Editing an antibody Fv against the UPF0235 protein COT47_06360

The target is the UPF0235 protein COT47_06360 from the DPANN group, possibly just one domain of it: MEDIKKYIDAGKLKVIVKPNAKKTEIISFDETKKALRITVSAVPDKDRANKELIRYLSKLLKARITILRGSKSREKCLEIRQL

The starting Fv, numbered sequentially along each chain, is: VH: EVQLVQSGAEVKKPGASVKVSCKASGYTFTDNGIYWVRQAPGQGLEWIGEINPLDGETNFNEKFKSRATLTVDTSTSTAYLELSSLRSEDTAVYYCARSSSLDYWGQGTLVTVSS VL: DIQMTQSPSSLSASVGDRVTITCKASQNINKTLAWFQQKPGKAPKGLIRSASKLLSGVPSRFSGSGSGTDFTLTISSLQPEDFATYYCQQYYYVTITFGQGTKVEIK

Folding the sequences together gives this model.
Amino acid sequence: MEDIKKYIDAGKLKVIVKPNAKKTEIISFDETKKALRITVSAVPDKDRANKELIRYLSKLLKARITILRGSKSREKCLEIRQL
Amino acid sequence: EVQLVQSGAEVKKPGASVKVSCKASGYTFTDNGIYWVRQAPGQGLEWIGEINPLDGETNFNEKFKSRATLTVDTSTSTAYLELSSLRSEDTAVYYCARSSSLDYWGQGTLVTVSS
Amino acid sequence: DIQMTQSPSSLSASVGDRVTITCKASQNINKTLAWFQQKPGKAPKGLIRSASKLLSGVPSRFSGSGSGTDFTLTISSLQPEDFATYYCQQYYYVTITFGQGTKVEIK
């Protein structure tokens, strides 16, 4: 349940996003890329996929989430800050 | 290269408002938050608040929450701080910075509040 | 509120000295700490993020260490351009706080 918190390193979390999915969910941890693979139930336009990603993870982690790098890429570095 | 360019110095009277701009370039503006920090003459650094350009969400230091407004204009990649009900103790250099670790800083905007 | 306490508040040193500045957080912030250098009349300049990771363009004589509550900035051989004020900052919590600063002066 709290398993994904172990992948947060100095407040950072790498993710690989697949938009246009039926459901927003964490699929797996990619050991080679050291990133969480996450599907997102939003089309990849006008930052909709990014907003859904942040909404989902903010709720799951009960934290503030921002994108540090990769806003326009499927590979993103996120920042996690405690409320 | 990442740049944050701020508007010029301001002189205000007590009770007035000031609006400082911060134009970002050299990165995707919806990546990273924009953070506002001030420094009174001879003093340390004080965090005012932050805004996420992606969705406009803000957080504030409680000290400023009632008087500070943060906005962004994504079409111009510009962030704004508005501080109202100015007092002489608000005299400071106001900085914008990128990311929570404040990796890039604007040049600063001196705001002088004097009667 | 997380208090960040730097030691010393000021120091005098000679070119070539090894300088150590400490920063103590009132709560565990893991490695989520940054260091800045500020010269008079200038904006702060980032030196280190994540406690120990040098930012681009920062000379290798600067190093950072620590985790949890106790952090150290070290300048291995002080140079004339290193006389400045140094600040630590935590970004573990949404509320950002800074240390009070350490002024490094020429002896």

Every structure here is modelled, and every verdict on binding is a prediction drawn from the modelled interface, not a measurement.

The first design combines heavy-chain D31E and N32E with light-chain S50T and Y91G, and the modelled interaction gets weaker. Heavy-chain Asp31 hydrogen-bonds to the target's Gly70 and Ser71, whereas the longer glutamate keeps only the Gly70 bond. Heavy-chain Glu32 also loses the bonds asparagine makes to the target backbone at Ile67 and Leu68. These losses may outweigh light-chain Thr50's new contact with target Ala10. The starting Fv remains the template.

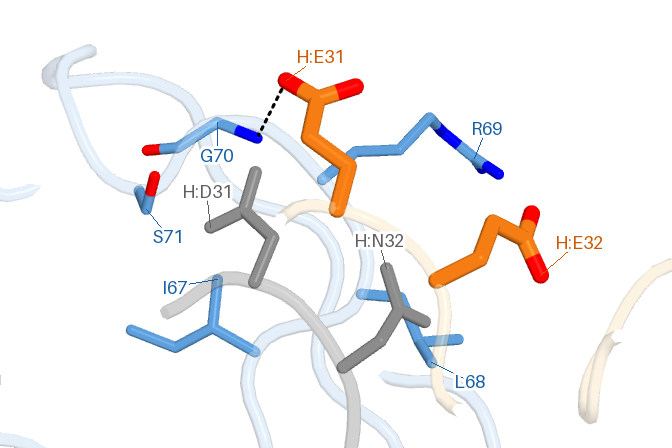
Heavy-chain D31E and N32E beside target Ile67 to Ser71, with old side chains gray, new ones orange and target residues blue. The close-ups each come from a single predicted structure, whose polar contacts are dashed; the text follows the consensus of the predictions, so the two can differ.

With heavy-chain E57N and S100R plus light-chain I96L, computed binding drops sharply. The model cannot place the antibody reliably, so there are no new contacts to inspect. Of the replaced residues, heavy-chain Ser100 does the most, hydrogen-bonding to target Glu79 and resting against Arg81.

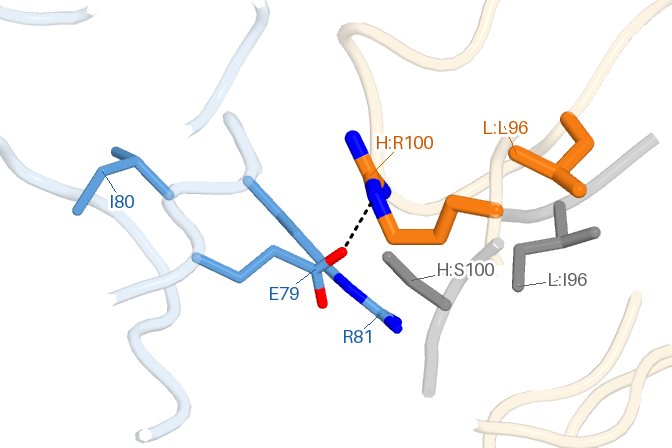
Heavy-chain S100R and light-chain I96L with target Glu79, Ile80 and Arg81.

Heavy-chain S100R alone is predicted to be severely damaging. Again no dependable complex emerges, so this edit is enough to account for the previous result. Arginine could in principle pair with target Glu79, but it probably puts too much bulk and positive charge beside Arg81.

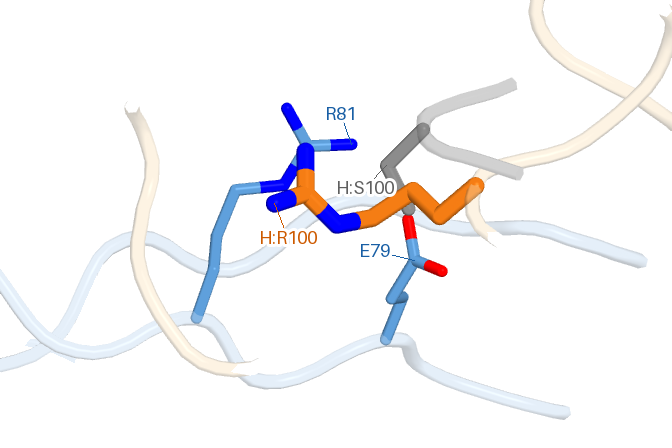
Heavy-chain S100R with target Glu79 and Arg81.

Heavy-chain L54G makes the modelled interaction stronger and becomes the template. Leucine lies against target Asp47, Asn50 and Ile54, while glycine makes no lasting contact. Heavy-chain Asp31 also loses a bond to target Ser71, so the contacts do not explain the gain.

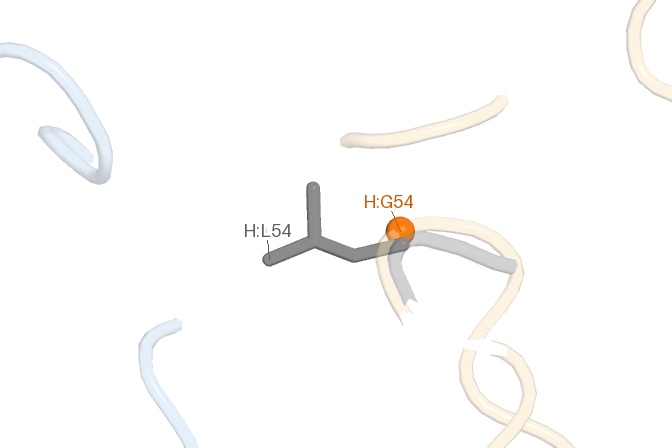
Heavy-chain L54G, with the old binder overlaid on the new pose and no target residue near enough to draw.

Next come heavy-chain N32G and G54L with light-chain Y93F, and computed binding goes up. Heavy-chain Asn32 has no stable contact in the template, but glycine forms a backbone-to-backbone bond with target Ile67, perhaps because it lets the loop approach closely. The restored Leu54 now sits on target Asn50 and Ile67, and light-chain Phe93 adds a backbone bond to target Arg81. Heavy-chain Thr28 and Thr30 regain target Lys72 and Ser71, respectively. The credit cannot be divided, and all three edits enter the template.

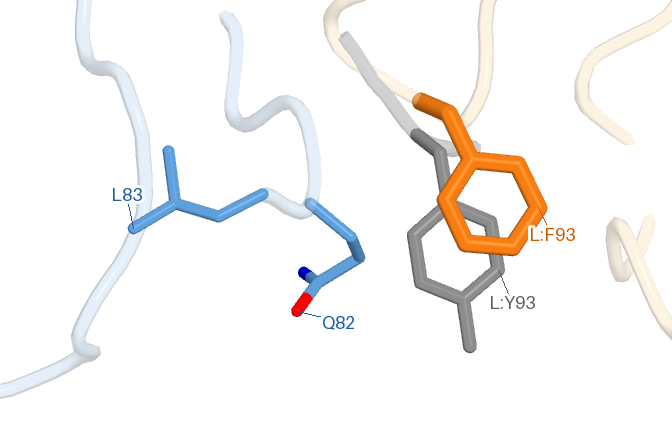
Light-chain Y93F with target Gln82 and Leu83.

A design carrying heavy-chain D31M, E57D and T58Q is much less likely to bind, by the model. Methionine still covers target Leu68 and Arg69 but makes none of aspartate's bonds to Gly70 and Ser71, and heavy-chain Thr28 and Thr30 let go too. A new salt bridge from heavy-chain Asp57 to target Arg64 apparently cannot compensate.

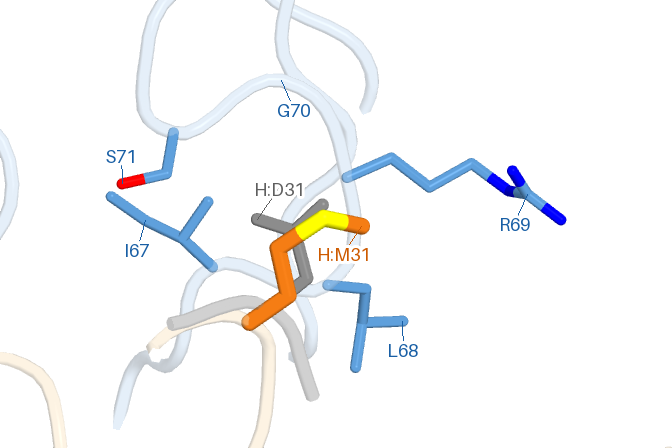
Heavy-chain D31M with target Ile67 to Ser71.

Light-chain T32N is predicted to be tolerated, leaving the template as it is. Threonine only grazes target Ala10 and Gly11, and asparagine does the same while also brushing Ile80.

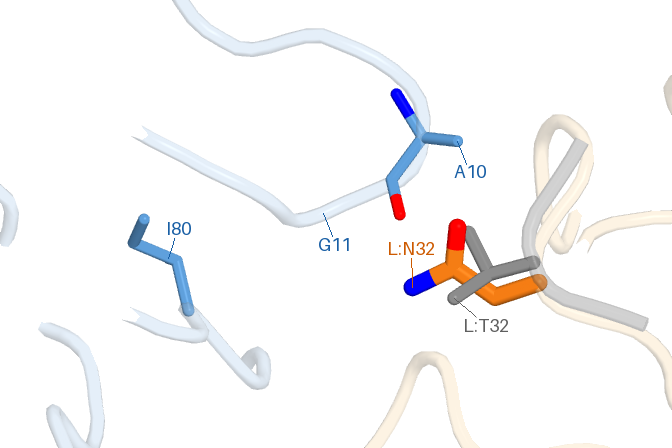
Light-chain T32N with target Ala10, Gly11 and Ile80.

Computed binding holds about level with heavy-chain E57M and T58G plus light-chain Y91A and Y92E. Light-chain Glu92 keeps the backbone bond to target Gln82 and adds another hydrogen bond there, while heavy-chain Met57 bonds to target Arg64 through its backbone. Light-chain Tyr91 hardly reaches the target, which may be why it can shrink. The template is unchanged.

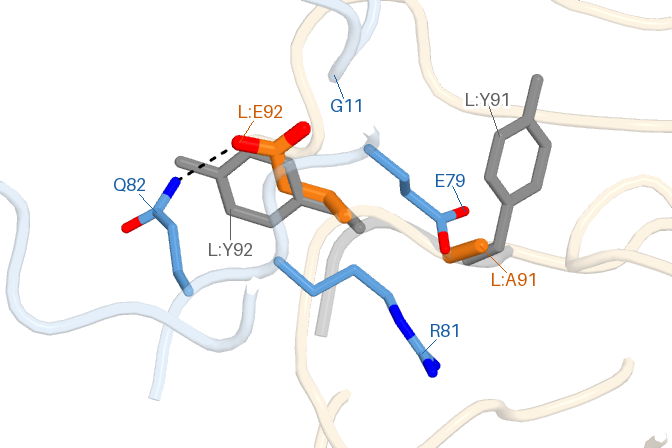
Light-chain Y92E and Y91A with target Gly11, Glu79, Arg81 and Gln82.

Heavy-chain G32Y, L54N and E57K together make the modelled interaction far weaker. No trustworthy binding position is found. The edits replace two residues that contact target Ile67 and put a positive charge near Arg64, but their effects cannot be separated.

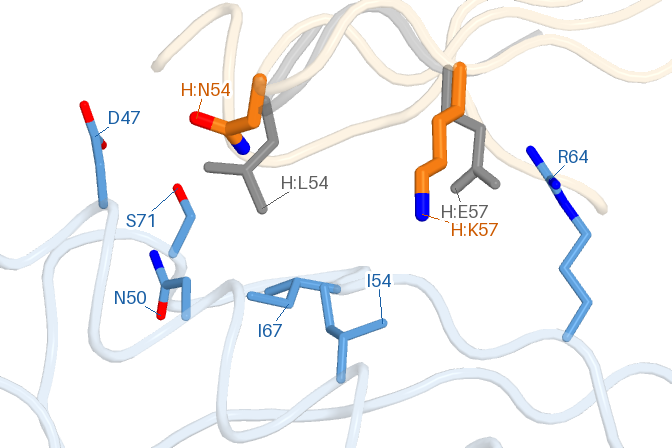
Heavy-chain L54N and E57K overlaid on the earlier design's pose, with target residues including Asn50, Arg64 and Ile67.

Light-chain F93S leaves computed binding essentially unchanged and is not kept. Serine gives up the ring's contact with target Gln82 but retains the backbone bond to Arg81, suggesting that the ring is dispensable.

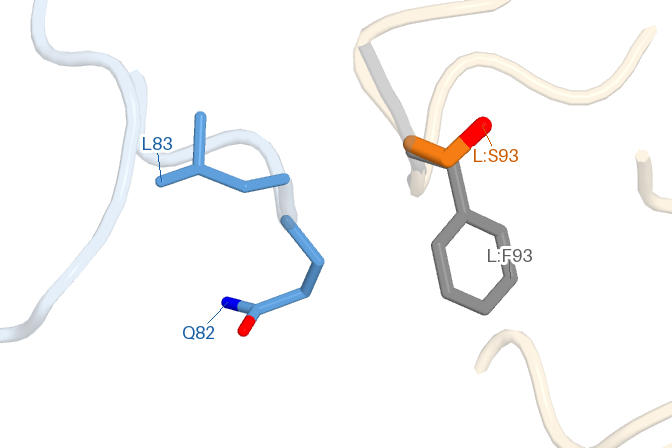
Light-chain F93S with target Gln82 and Leu83.

The combination of heavy-chain D31Y, G32L and S99V is predicted to be very damaging. Tyr31 lies on target Ser71 and Lys72 without aspartate's hydrogen bonds, and Leu32 trades the Ile67 backbone bond for contact with Leu68. Heavy-chain Thr28 and Thr30 disengage again. Nonpolar bulk seems a poor substitute for bonds to this exposed stretch of target backbone.

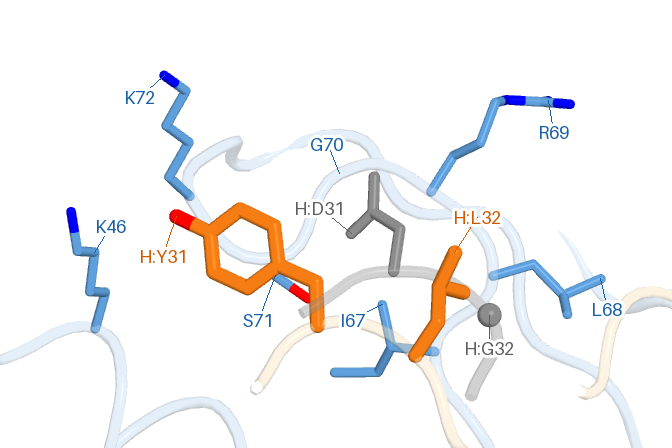
Heavy-chain D31Y and G32L with target Lys46 and Ile67 to Lys72.

With heavy-chain G32Y and S99D plus light-chain F93Y, the design is about as likely to bind, by the model, and the template stays. Heavy-chain Tyr32 loses the bond to target Ile67, but heavy-chain Asn52 picks one up. Heavy-chain Asp99 pairs with target Lys12, although it also sits near the like-charged Glu79. A large residue at heavy-chain 32 can therefore be accommodated, here with Asp31 still present.

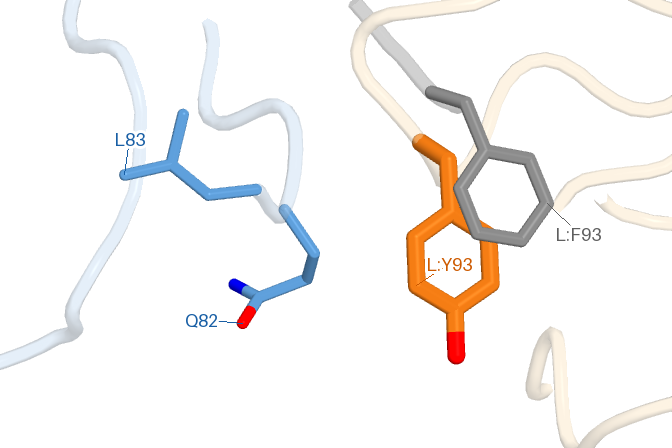
Light-chain F93Y with target Gln82 and Leu83.

Light-chain Y92N is also predicted to be tolerated, and is not carried forward. The ring's contact with target Gln82 disappears while the backbone-to-backbone bond survives, so this position probably contributes mainly through its main chain.

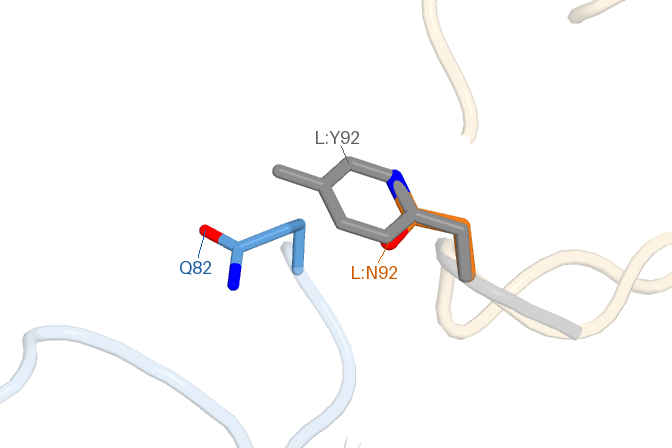
Light-chain Y92N with target Gln82.

Computed binding goes down with heavy-chain L54N and S99D plus light-chain T32Y and Y91F. Heavy-chain Asn54 merely skims target Asn50 and Ile67, where leucine sits snugly. Heavy-chain Asp99 and Asp103 form salt bridges with target Arg69, though heavy-chain Arg98 ends up near that same positive charge. Light-chain Tyr32 adds a bond to the backbone of target Ile80. New bonds alone do not ensure a gain, and the cause of the loss is unclear.

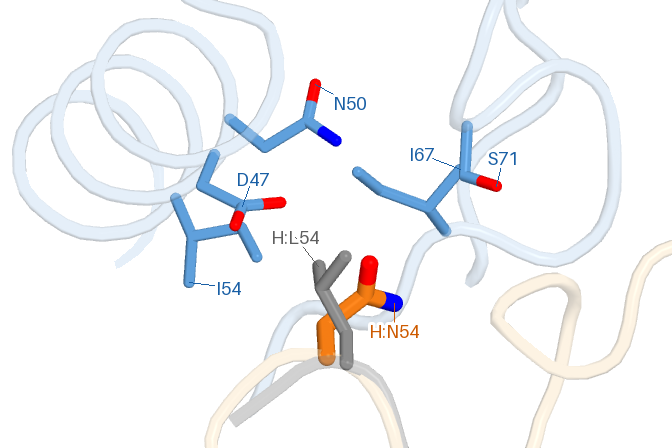
Heavy-chain L54N with target Asp47, Asn50, Ile54, Ile67 and Ser71.

Heavy-chain S100G with light-chain S50T, F93K and I96R leaves the modelled interaction about as strong, so the template stands. Glycine gives up serine's bond to target Glu79, and light-chain Arg96 forms a salt bridge there instead. That arginine also lies near target Arg81, which loses its hydrogen bond to heavy-chain Tyr35. The gains and losses plausibly cancel.

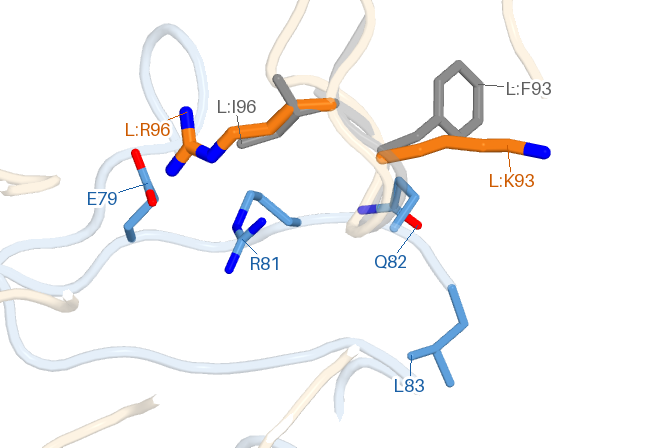
Light-chain F93K and I96R with target Glu79, Arg81, Gln82 and Leu83.

Heavy-chain D31L and G32A with light-chain V94I send computed binding steeply down. Isoleucine keeps all of valine's contacts with target Arg64 and Arg81 to Leu83, so suspicion falls on the heavy chain. There, Leu31 makes no bonds to target Gly70 or Ser71, Ala32 loses Ile67, and Thr28 and Thr30 detach.

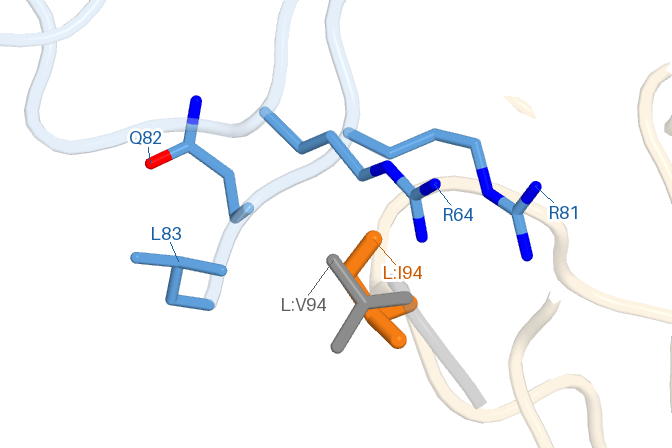
Light-chain V94I with target Arg64, Arg81, Gln82 and Leu83.

Heavy-chain S99G with light-chain N30K, T32N and I96L is predicted to be advantageous, and all four edits are kept. Light-chain Asn32 now rests on target Ala10 and bonds to the Gly11 backbone, while Leu96 stays against target Arg81 and Lys30 makes no persistent contact. On either side of heavy-chain Gly99, Arg98 gains a bond to the target's Leu68 backbone and Ser100 a backbone bond to Glu79. Glycine may let this loop settle closer, but no design tests that separately. Since T32N alone is neutral, any benefit from it seems to need the other edits.

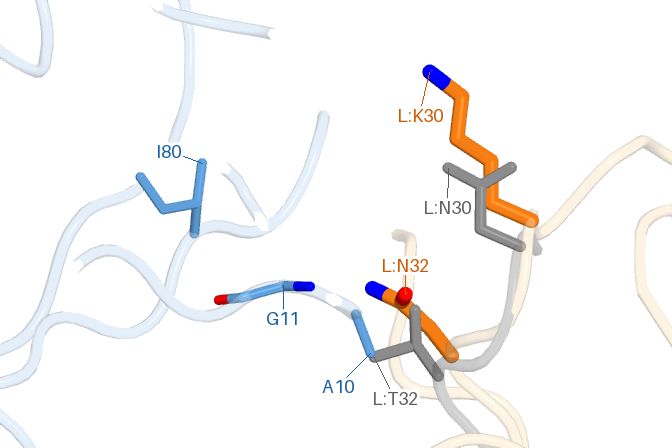
Light-chain T32N and N30K with target Ala10, Gly11 and Ile80.

This is the best design overall, predicted to bind far better than the start, with a confidently modelled interface. It carries heavy-chain N32G and S99G and light-chain N30K, T32N, Y93F and I96L: VH: EVQLVQSGAEVKKPGASVKVSCKASGYTFTDGGIYWVRQAPGQGLEWIGEINPLDGETNFNEKFKSRATLTVDTSTSTAYLELSSLRSEDTAVYYCARGSSLDYWGQGTLVTVSS VL: DIQMTQSPSSLSASVGDRVTITCKASQNIKKNLAWFQQKPGKAPKGLIRSASKLLSGVPSRFSGSGSGTDFTLTISSLQPEDFATYYCQQYYFVTLTFGQGTKVEIK

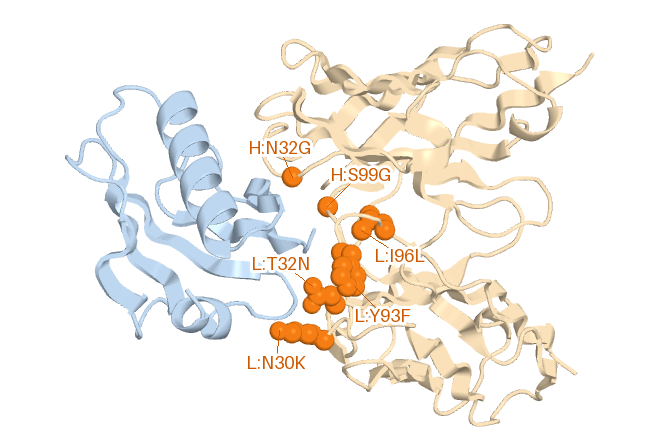
The whole final complex, with the target pale blue, the binder pale orange and side chains that differ from the start as orange spheres.

The predictions favor a binder that hydrogen-bonds along the target's Ile67 to Ser71 stretch. Keep the short, polar Asp31 in the heavy chain, supported by Thr28 and Thr30. Every design replacing it fares worse, especially those with bulky, largely nonpolar residues, although it is never edited alone. Glycine suits heavy-chain 32 and 99 without being essential. Heavy-chain 54 works as leucine or glycine, while asparagine appears only in weaker designs.

Around target Arg64 and Glu79 to Leu83, the favored arrangement has heavy-chain Glu50 pairing with both Arg64 and Arg81, and Tyr35 bonding to Arg81, though neither binder residue is varied. Keep heavy-chain 100 small and avoid arginine there. Light-chain 92 to 94 bind largely through their backbone, leaving latitude in the side chains at 92 and 93, while aliphatic residues at 94 and 96 lie against target Arg81. At the edge, light-chain Asn32 offers a polar partner for target Gly11, and Lys53 pairs with target Asp9. Avoid trading the bonds to target Gly70 and Ser71 for extra packing or a peripheral salt bridge.